Side-chain replacements in a nanobody against a Streptomyces ATP-binding protein

The target was an ATP-binding protein from Streptomyces, or possibly one domain of it. The site combined helical surfaces, bearing both hydrophobic and charged side chains, with neighbouring loops.

Target sequence: MTTTVLDQSLSRIGWPGAAAREATRAFLARAARLRAPARDGSMDDVLLVVAELVANAIRHTDGPSSLHLELLDDAVDVCVSDPSPRPPEPRTPRTDGTGGWGWFMIQRLATHIRIRPAAGGGKIICAELPW

Starting nanobody: EVQLVESGGGLVQPGGSLTLSCAASGFTISNLPMAWYRQAPGKKRELVAGIFGSRLEGYMDSVKGRFTISRDNAKNSVYLQMNSLRAEDTAVYYCAAYDFLSTSGGGPTYYWGQGTLVTVSS

The two are predicted to dock like this:
């Protein structure tokens, strides 16, 4: 069993964001016991990025397939699989505010972002956040 | 009870300045993305400025350099300083909060204020 890694399949039935948030919170509690976060806002930044990656997948596809979290030497790595092969793009802000700054926030909070093709034609979006 | 209350709107001449305030009650804003939106008559509501976490801010292109968003955690409030106002800035301005930590119902929740009118007219 790897105590520094979480892999979670996300249900496409119902709202997978709640499950992703709960799993992330539990993982970050374990990570903090192993190594204190870089600053007071680090946990909230990770939760925000997970929430935005999951919400983006739901808005544009049948929802995310999986969540991967890993504690690195100076970061937490967040990966969300998304059935859409289309890379994220900056968008004109939406009138409801839910989509306009999502990618902007991720780009500013993460120290490193990578997007890889997934088996079956989708993509995996990964973001490293300071921890 | 969760509430956002905007204030500070009014009539101002082009080139003038206004400071909008948004006071939050029923929840703490210090960890939440906060934003100002505006809606001109006959137009869709658009995002003007946002503040994310403790250090990250963003602005729409037409207001960069003229508007500044800030947060005062002690007063549980967010502000929008608007300088060099133009006629196209006329709109109802709304404060919004994104509670991505919400435990209620269907996930992350947006809260909205009632709006404050800014009129820029000679």
């Amino acid at each position: 069993m790897t105590t520094t890694v979480l892999d979670q399949s996300l249900s496409r039935i119902g709202w997978p964001g709640a499950a992703a948030r709960e799993a992330t919170r539990a993982f970050l509690a374990r990570a903090a016991r192993l190594r204190a976060p870089a600053r007071d806002g680090s946990m909230d930044d990770v939760l925000l990025v997970v929430a935005e990656l999951v919400a983006n997948a739901i808005r544009h596809t049948d929802g995310p397939s999986s969540l991967h979290l890993e504690l690195l030497d100076d970061a937490v790595d967040v990966c969300v699989s998304d059935p859409s092969p289309r890379p994220p793009e900056p968008r004109t802000p939406r009138t409801d505010g839910t989509g306009g700054w999502g990618w902007f926030m991720i780009q500013r909070l993460a120290t490193h972002i990578r997007i890889r093709p997934a088996a079956g034609g989708g993509k995996i979006i990964c973001a490293e956040l300071p921890w | 009870e969760v509430q956002l209350v905007e204030s500070g709107g009014g009539l101002v001449q082009p080139g003038g300045s206004l400071t909008l305030s948004c006071a939050a009650s029923g929840f703490t804003i210090s960890n939440l993305p906060m934003a100002w939106y505006r809606q001109a008559p006959g137009k869709k509501r658009e995002l003007v400025a946002g503040i994310f976490g403790s250090r990250l801010e963003g602005y729409m292109d037409s207001v960069k350099g003229r508007f500044t968003i800030s947060r005062d955690n002690a007063k549980n409030s967010v502000y929008l300083q608007m300088n060099s106002l133009r006629a196209e800035d006329t709109a109802v301005y709304y404060c919004a909060a994104y509670d991505f930590l919400s435990t209620s119902g269907g996930g992350p929740t947006y809260y909205w204020g009632q709006g404050t009118l800014v009129t820029v007219s000679s």

All structures and binding outcomes were computed, not measured. Numbering ran sequentially along each chain, without an antibody scheme. Each mutant was made from the best design so far, called the baseline.

The first mutant replaced E with D at position 57 in CDR2, where the glutamate had no consistent target contact. It looked like a worse predicted binder than the baseline and was dropped. It could not be placed reliably on the target, and the contacts did not explain why.

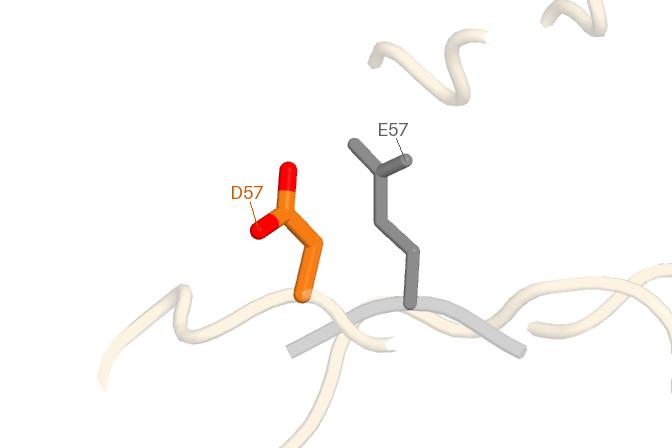
E to D at position 57, with the old side chain gray and the new one orange; target residues, blue in close-ups, are too distant to appear here. In every panel, a dashed line is a polar contact in that particular model; the text counts only contacts that most of the models share.

Y to F at position 110 altered a CDR3 tyrosine that lay against target G97 and T98. In the prediction, this mutant was a step backward. No dependable binding geometry emerged. Since phenylalanine lacks only the hydroxyl, that polar group may have mattered beside the target loop.

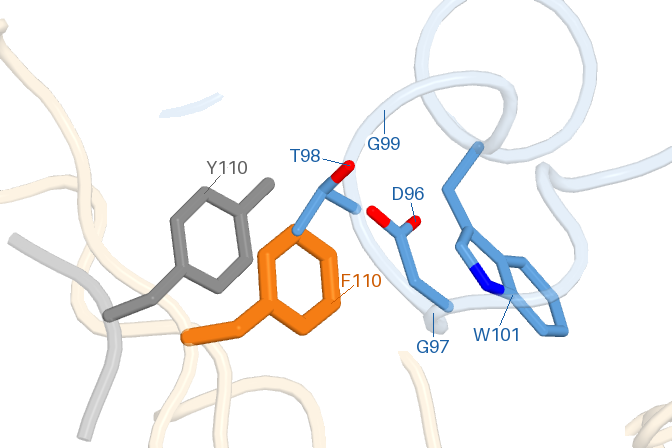
Y to F at position 110, with target D96, G97, T98, G99 and W101.

S to R at position 54 changed a CDR2 serine that grazed target R39. The computed verdict was neutral for binding, and serine stayed. Arginine found no lasting partner, suggesting a peripheral position, although binder N31 lost contact with target D44 and binder F52 with target F104.

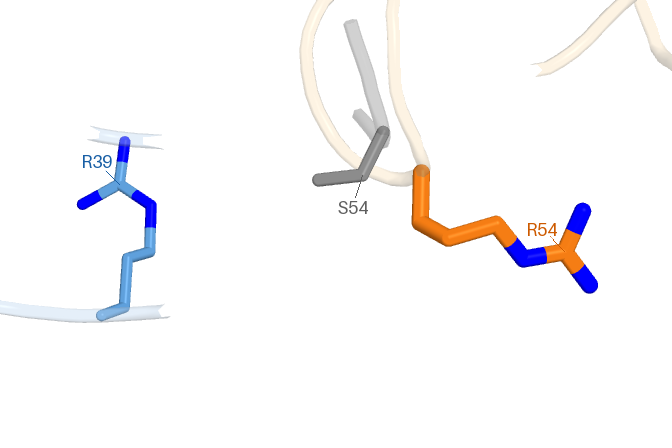
S to R at position 54, with target R39.

R to Q at position 55 removed a CDR2 positive charge close to the similarly charged target R39. The replacement compromised predicted affinity. The modelled complex was too uncertain to supply contacts. Any relief of repulsion was apparently outweighed, perhaps by the loss of a large side chain.

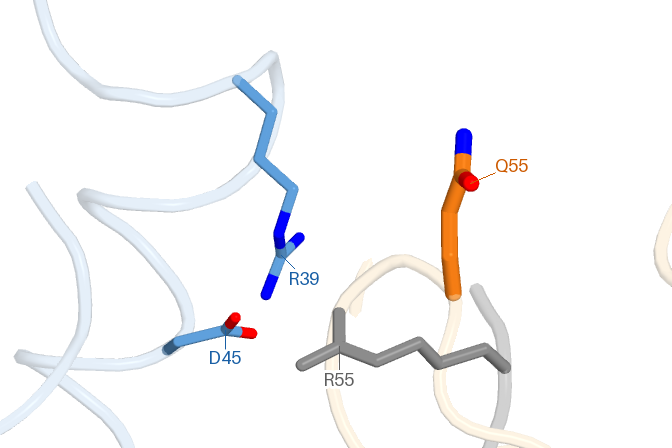
R to Q at position 55, with target R39 and D45.

Y to Q at position 110 took away the ring resting on target G97 and T98. The predicted binding verdict was unfavorable, and tyrosine stayed. Again there was no trustworthy placement. Together with the phenylalanine result, this suggested that neither a ring nor polarity alone sufficed here.

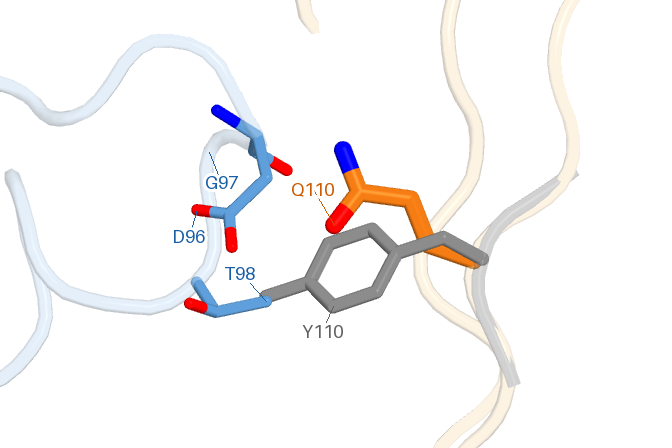
Y to Q at position 110, overlaid on the baseline pose, with target D96, G97 and T98.

L to D at position 56 replaced a CDR2 leucine lying against target R108. The mutant was predicted to bind neither better nor worse than the baseline and was not kept. Aspartate preserved the contact and formed a salt bridge with R108, which may only have repaid the cost of shedding water and losing hydrophobic surface.

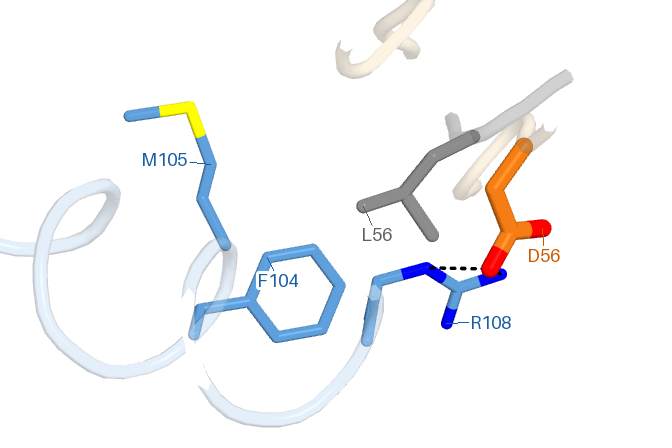
L to D at position 56, with target F104, M105 and R108.

G to Y at position 58 enlarged a CDR2 residue that scarcely reached target W101 and F104. The mutant looked like an improvement in the model and became the baseline. Tyrosine settled against F104, plausibly covering aromatic surface that glycine left open. Elsewhere, binder P108 met target A55, and binder Y110 traded packing on target T98 for hydrogen bonds to the backbone of target G100 and W101.

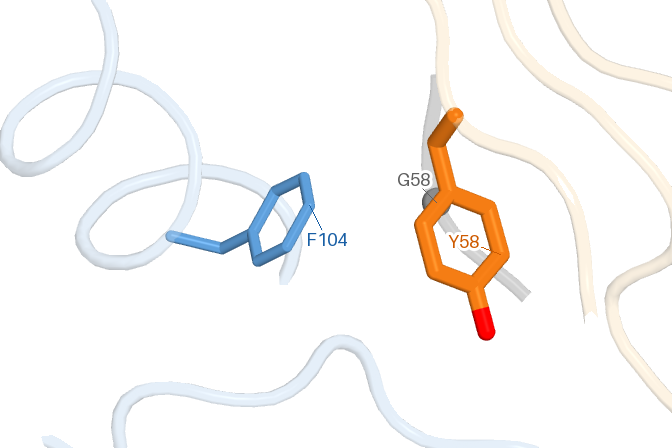
G to Y at position 58, with target F104.

R to Y at position 55 came with G to L at position 107 in CDR3. The arginine had touched target R39 despite their like charges and hydrogen-bonded to the backbone of target L109, while the glycine had brushed target W15. The computed verdict was stabilizing for binding, and both replacements were carried forward. Y55 lay against target R39, L107 reached target A55, and the backbone of binder S102 gained a hydrogen bond to target R21. Removing repulsion while keeping bulk could have helped, as could the new hydrophobic contact, but their effects were not separated.

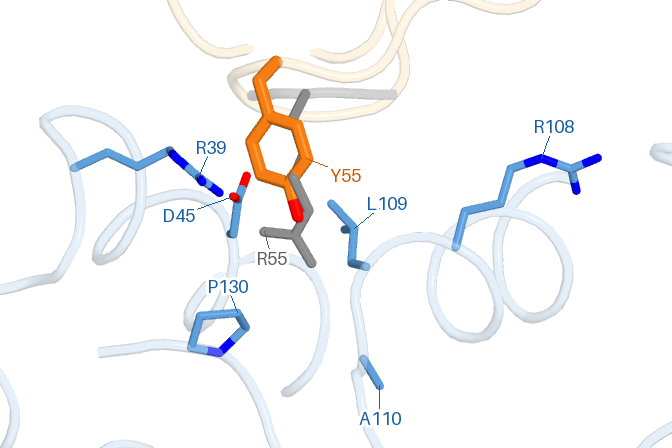
R to Y at position 55, with target R39, D45, R108, L109, A110 and P130.

Y to W at position 98 was paired with L to T at position 107, both in CDR3. The tyrosine had contacted target L48, W101 and M105 and hydrogen-bonded to target E52; the leucine had touched target A55. The pair severely compromised predicted affinity and was discarded. Tryptophan touched E52, W101 and M105 but lacked the hydrogen bond, and threonine held no contact. The hydrogen bonds from binder S102 to target R21 and binder Y110 to target W101 also disappeared, though binder T103 gained one to R21. Either replacement could have caused the decline.

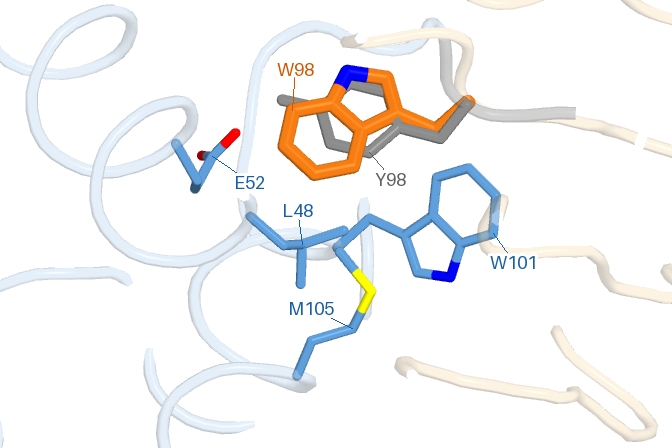
Y to W at position 98, with target L48, E52, W101 and M105.

S to I at position 102 accompanied G to Q at position 106 in CDR3. The serine backbone had hydrogen-bonded to target R21, and the glycine had skimmed target P16 and R21. The predicted binding verdict was neutral, so neither was kept. Isoleucine retained the backbone bond, which needs no particular side chain. Glutamine reached target W15 and P16 without evident net benefit.

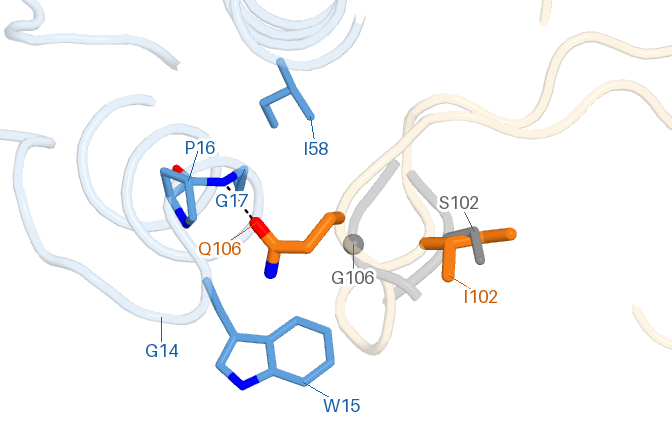
S to I at position 102 and G to Q at position 106, with target G14, W15, P16, G17 and I58.

L to I at position 107 moved the branch point of the side chain touching target A55. The mutant's predicted binding looked no better or worse than the baseline's, and leucine stayed. Isoleucine made no persistent contact, suggesting that touching A55 from here was dispensable.

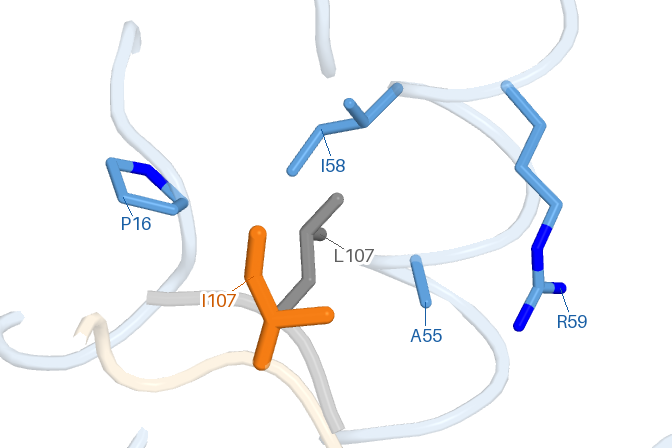
L to I at position 107, with target P16, A55, I58 and R59.

F to Y at position 52 added a hydroxyl to a CDR2 ring nestled against target W101, F104 and M105. This was a predicted improvement and became the baseline. Tyrosine hydrogen-bonded to target D45 and contacted target L48, M105 and L109. It probably suited this border between hydrophobic and acidic surfaces. Nearby contacts shifted too, with binder L47 and L56 meeting target W101 as binder Y37 left it.

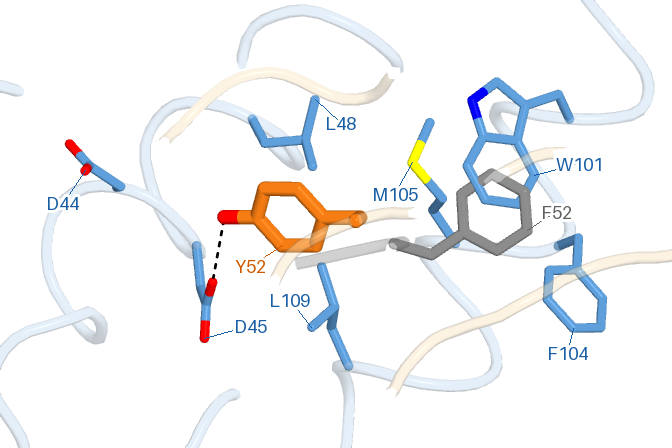
F to Y at position 52, with target D44, D45, L48, W101, F104, M105 and L109.

L to E at position 101 put a charge where a CDR3 leucine had touched target L47. The computed verdict was neutral for binding, and the baseline stood. Glutamate formed a salt bridge with target R25 but also sat near the negative target D44, so attraction and repulsion may have cancelled.

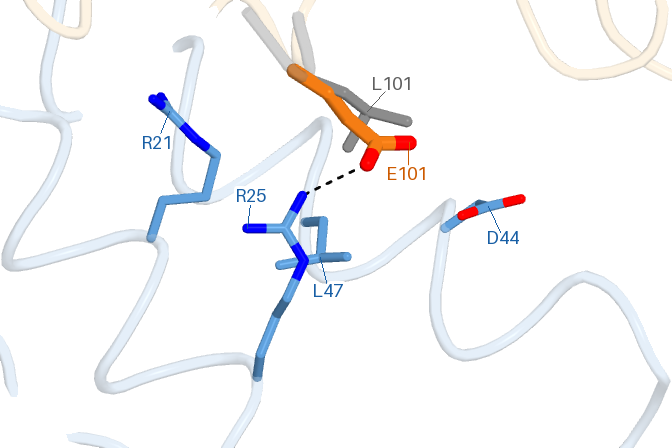
L to E at position 101, with target R21, R25, D44 and L47.

G to R at position 53 replaced a CDR2 glycine with no regular target contact. The replacement boosted predicted affinity and was carried forward. Arginine lay along target G41 and D44 and formed a salt bridge with D44, while binder Y52 and Y55 gained packing against target D45. A long, positive side chain likely complemented this acidic stretch of helix.

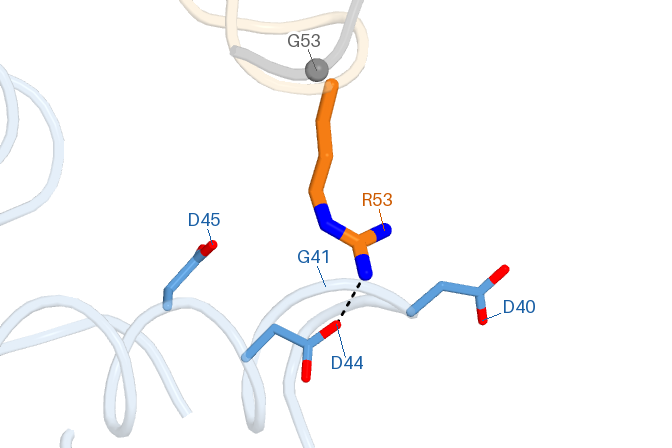
G to R at position 53, with target D40, G41, D44 and D45.

G to Q at position 50 added a side chain where CDR2 only lightly met target W101. The predicted binding verdict was strongly unfavorable, and glycine stayed. Glutamine pressed against W101, while binder Y37, R53 and Y55 lost packing on target T98, D44 and R39, respectively. Despite some new contacts elsewhere, the added bulk probably disturbed the fit around the tryptophan.

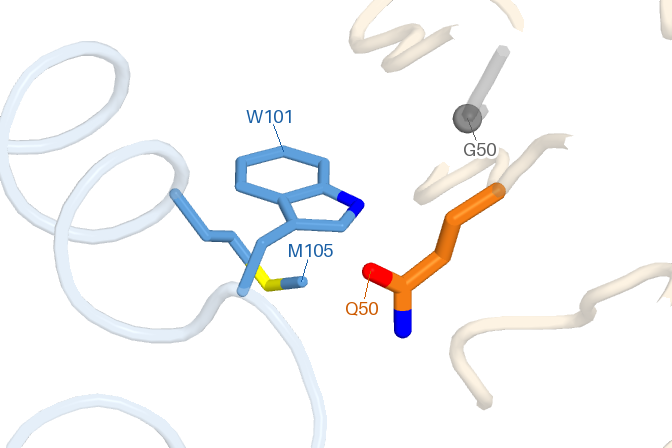
G to Q at position 50, with target W101 and M105.

Y to L at position 58 was combined with P to L at position 108. The tyrosine had covered target W101 and F104, and the CDR3 proline target A51 and A55. The mutant looked like a worse predicted binder than the baseline and was dropped. L58 kept the same partners, but L108 no longer reached A51, and binder L56 lost target F104 amid other shifts. Losing either the aromatic face or proline's rigidity might have been responsible.

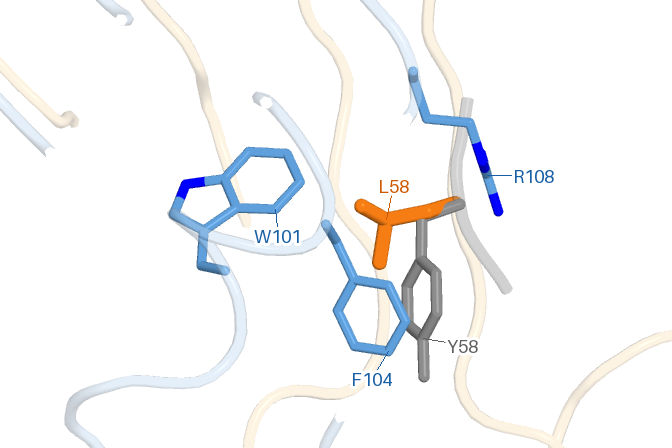
Y to L at position 58, with target W101, F104 and R108.

The best design carried Y52, R53, Y55, Y58 and L107 as its replacements. It was predicted to bind far better than the start, with a confidently modelled interface.

Final nanobody: EVQLVESGGGLVQPGGSLTLSCAASGFTISNLPMAWYRQAPGKKRELVAGIYRSYLEYYMDSVKGRFTISRDNAKNSVYLQMNSLRAEDTAVYYCAAYDFLSTSGGLPTYYWGQGTLVTVSS

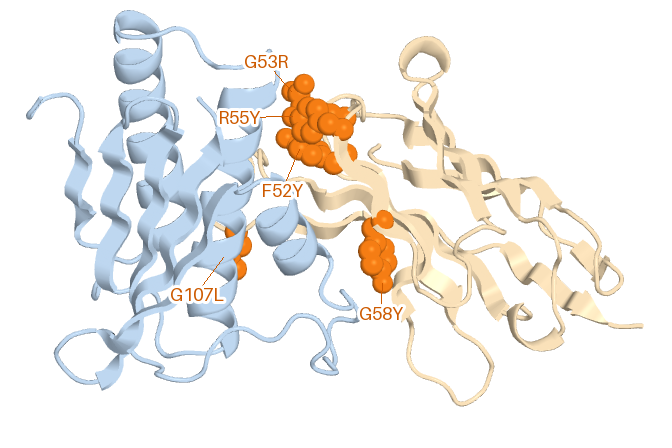
The final complex, with the target pale blue, the binder pale orange and side chains that differ from the start as orange spheres.

Overall, the predictions favored a CDR2 that matched both the acidic and hydrophobic parts of the site: positive R53 against target D44, the hydroxyl-bearing rings of Y52 and Y55 at target D45, and Y58 over target W101 and F104. Binder P33, A35, L47 and L56 also surrounded target W101. In CDR3, the favored design kept Y98 hydrogen-bonded to target E52, F100 against target L47 and L48, and nonpolar L107 and P108 around target A55. Binder Y110 and framework Y37 held the target loop at T98.

The predictions argued against adding glutamine's bulk at binder position 50, shortening E57, placing glutamine at 55, or giving up either the ring or the hydroxyl of Y110. The replacements at 98 and 107, and at 58 and 108, were disfavored as pairs. A new salt bridge brought no predicted gain where it displaced a contacting leucine, but accompanied an improvement where it reached the acidic helix from a previously unused position.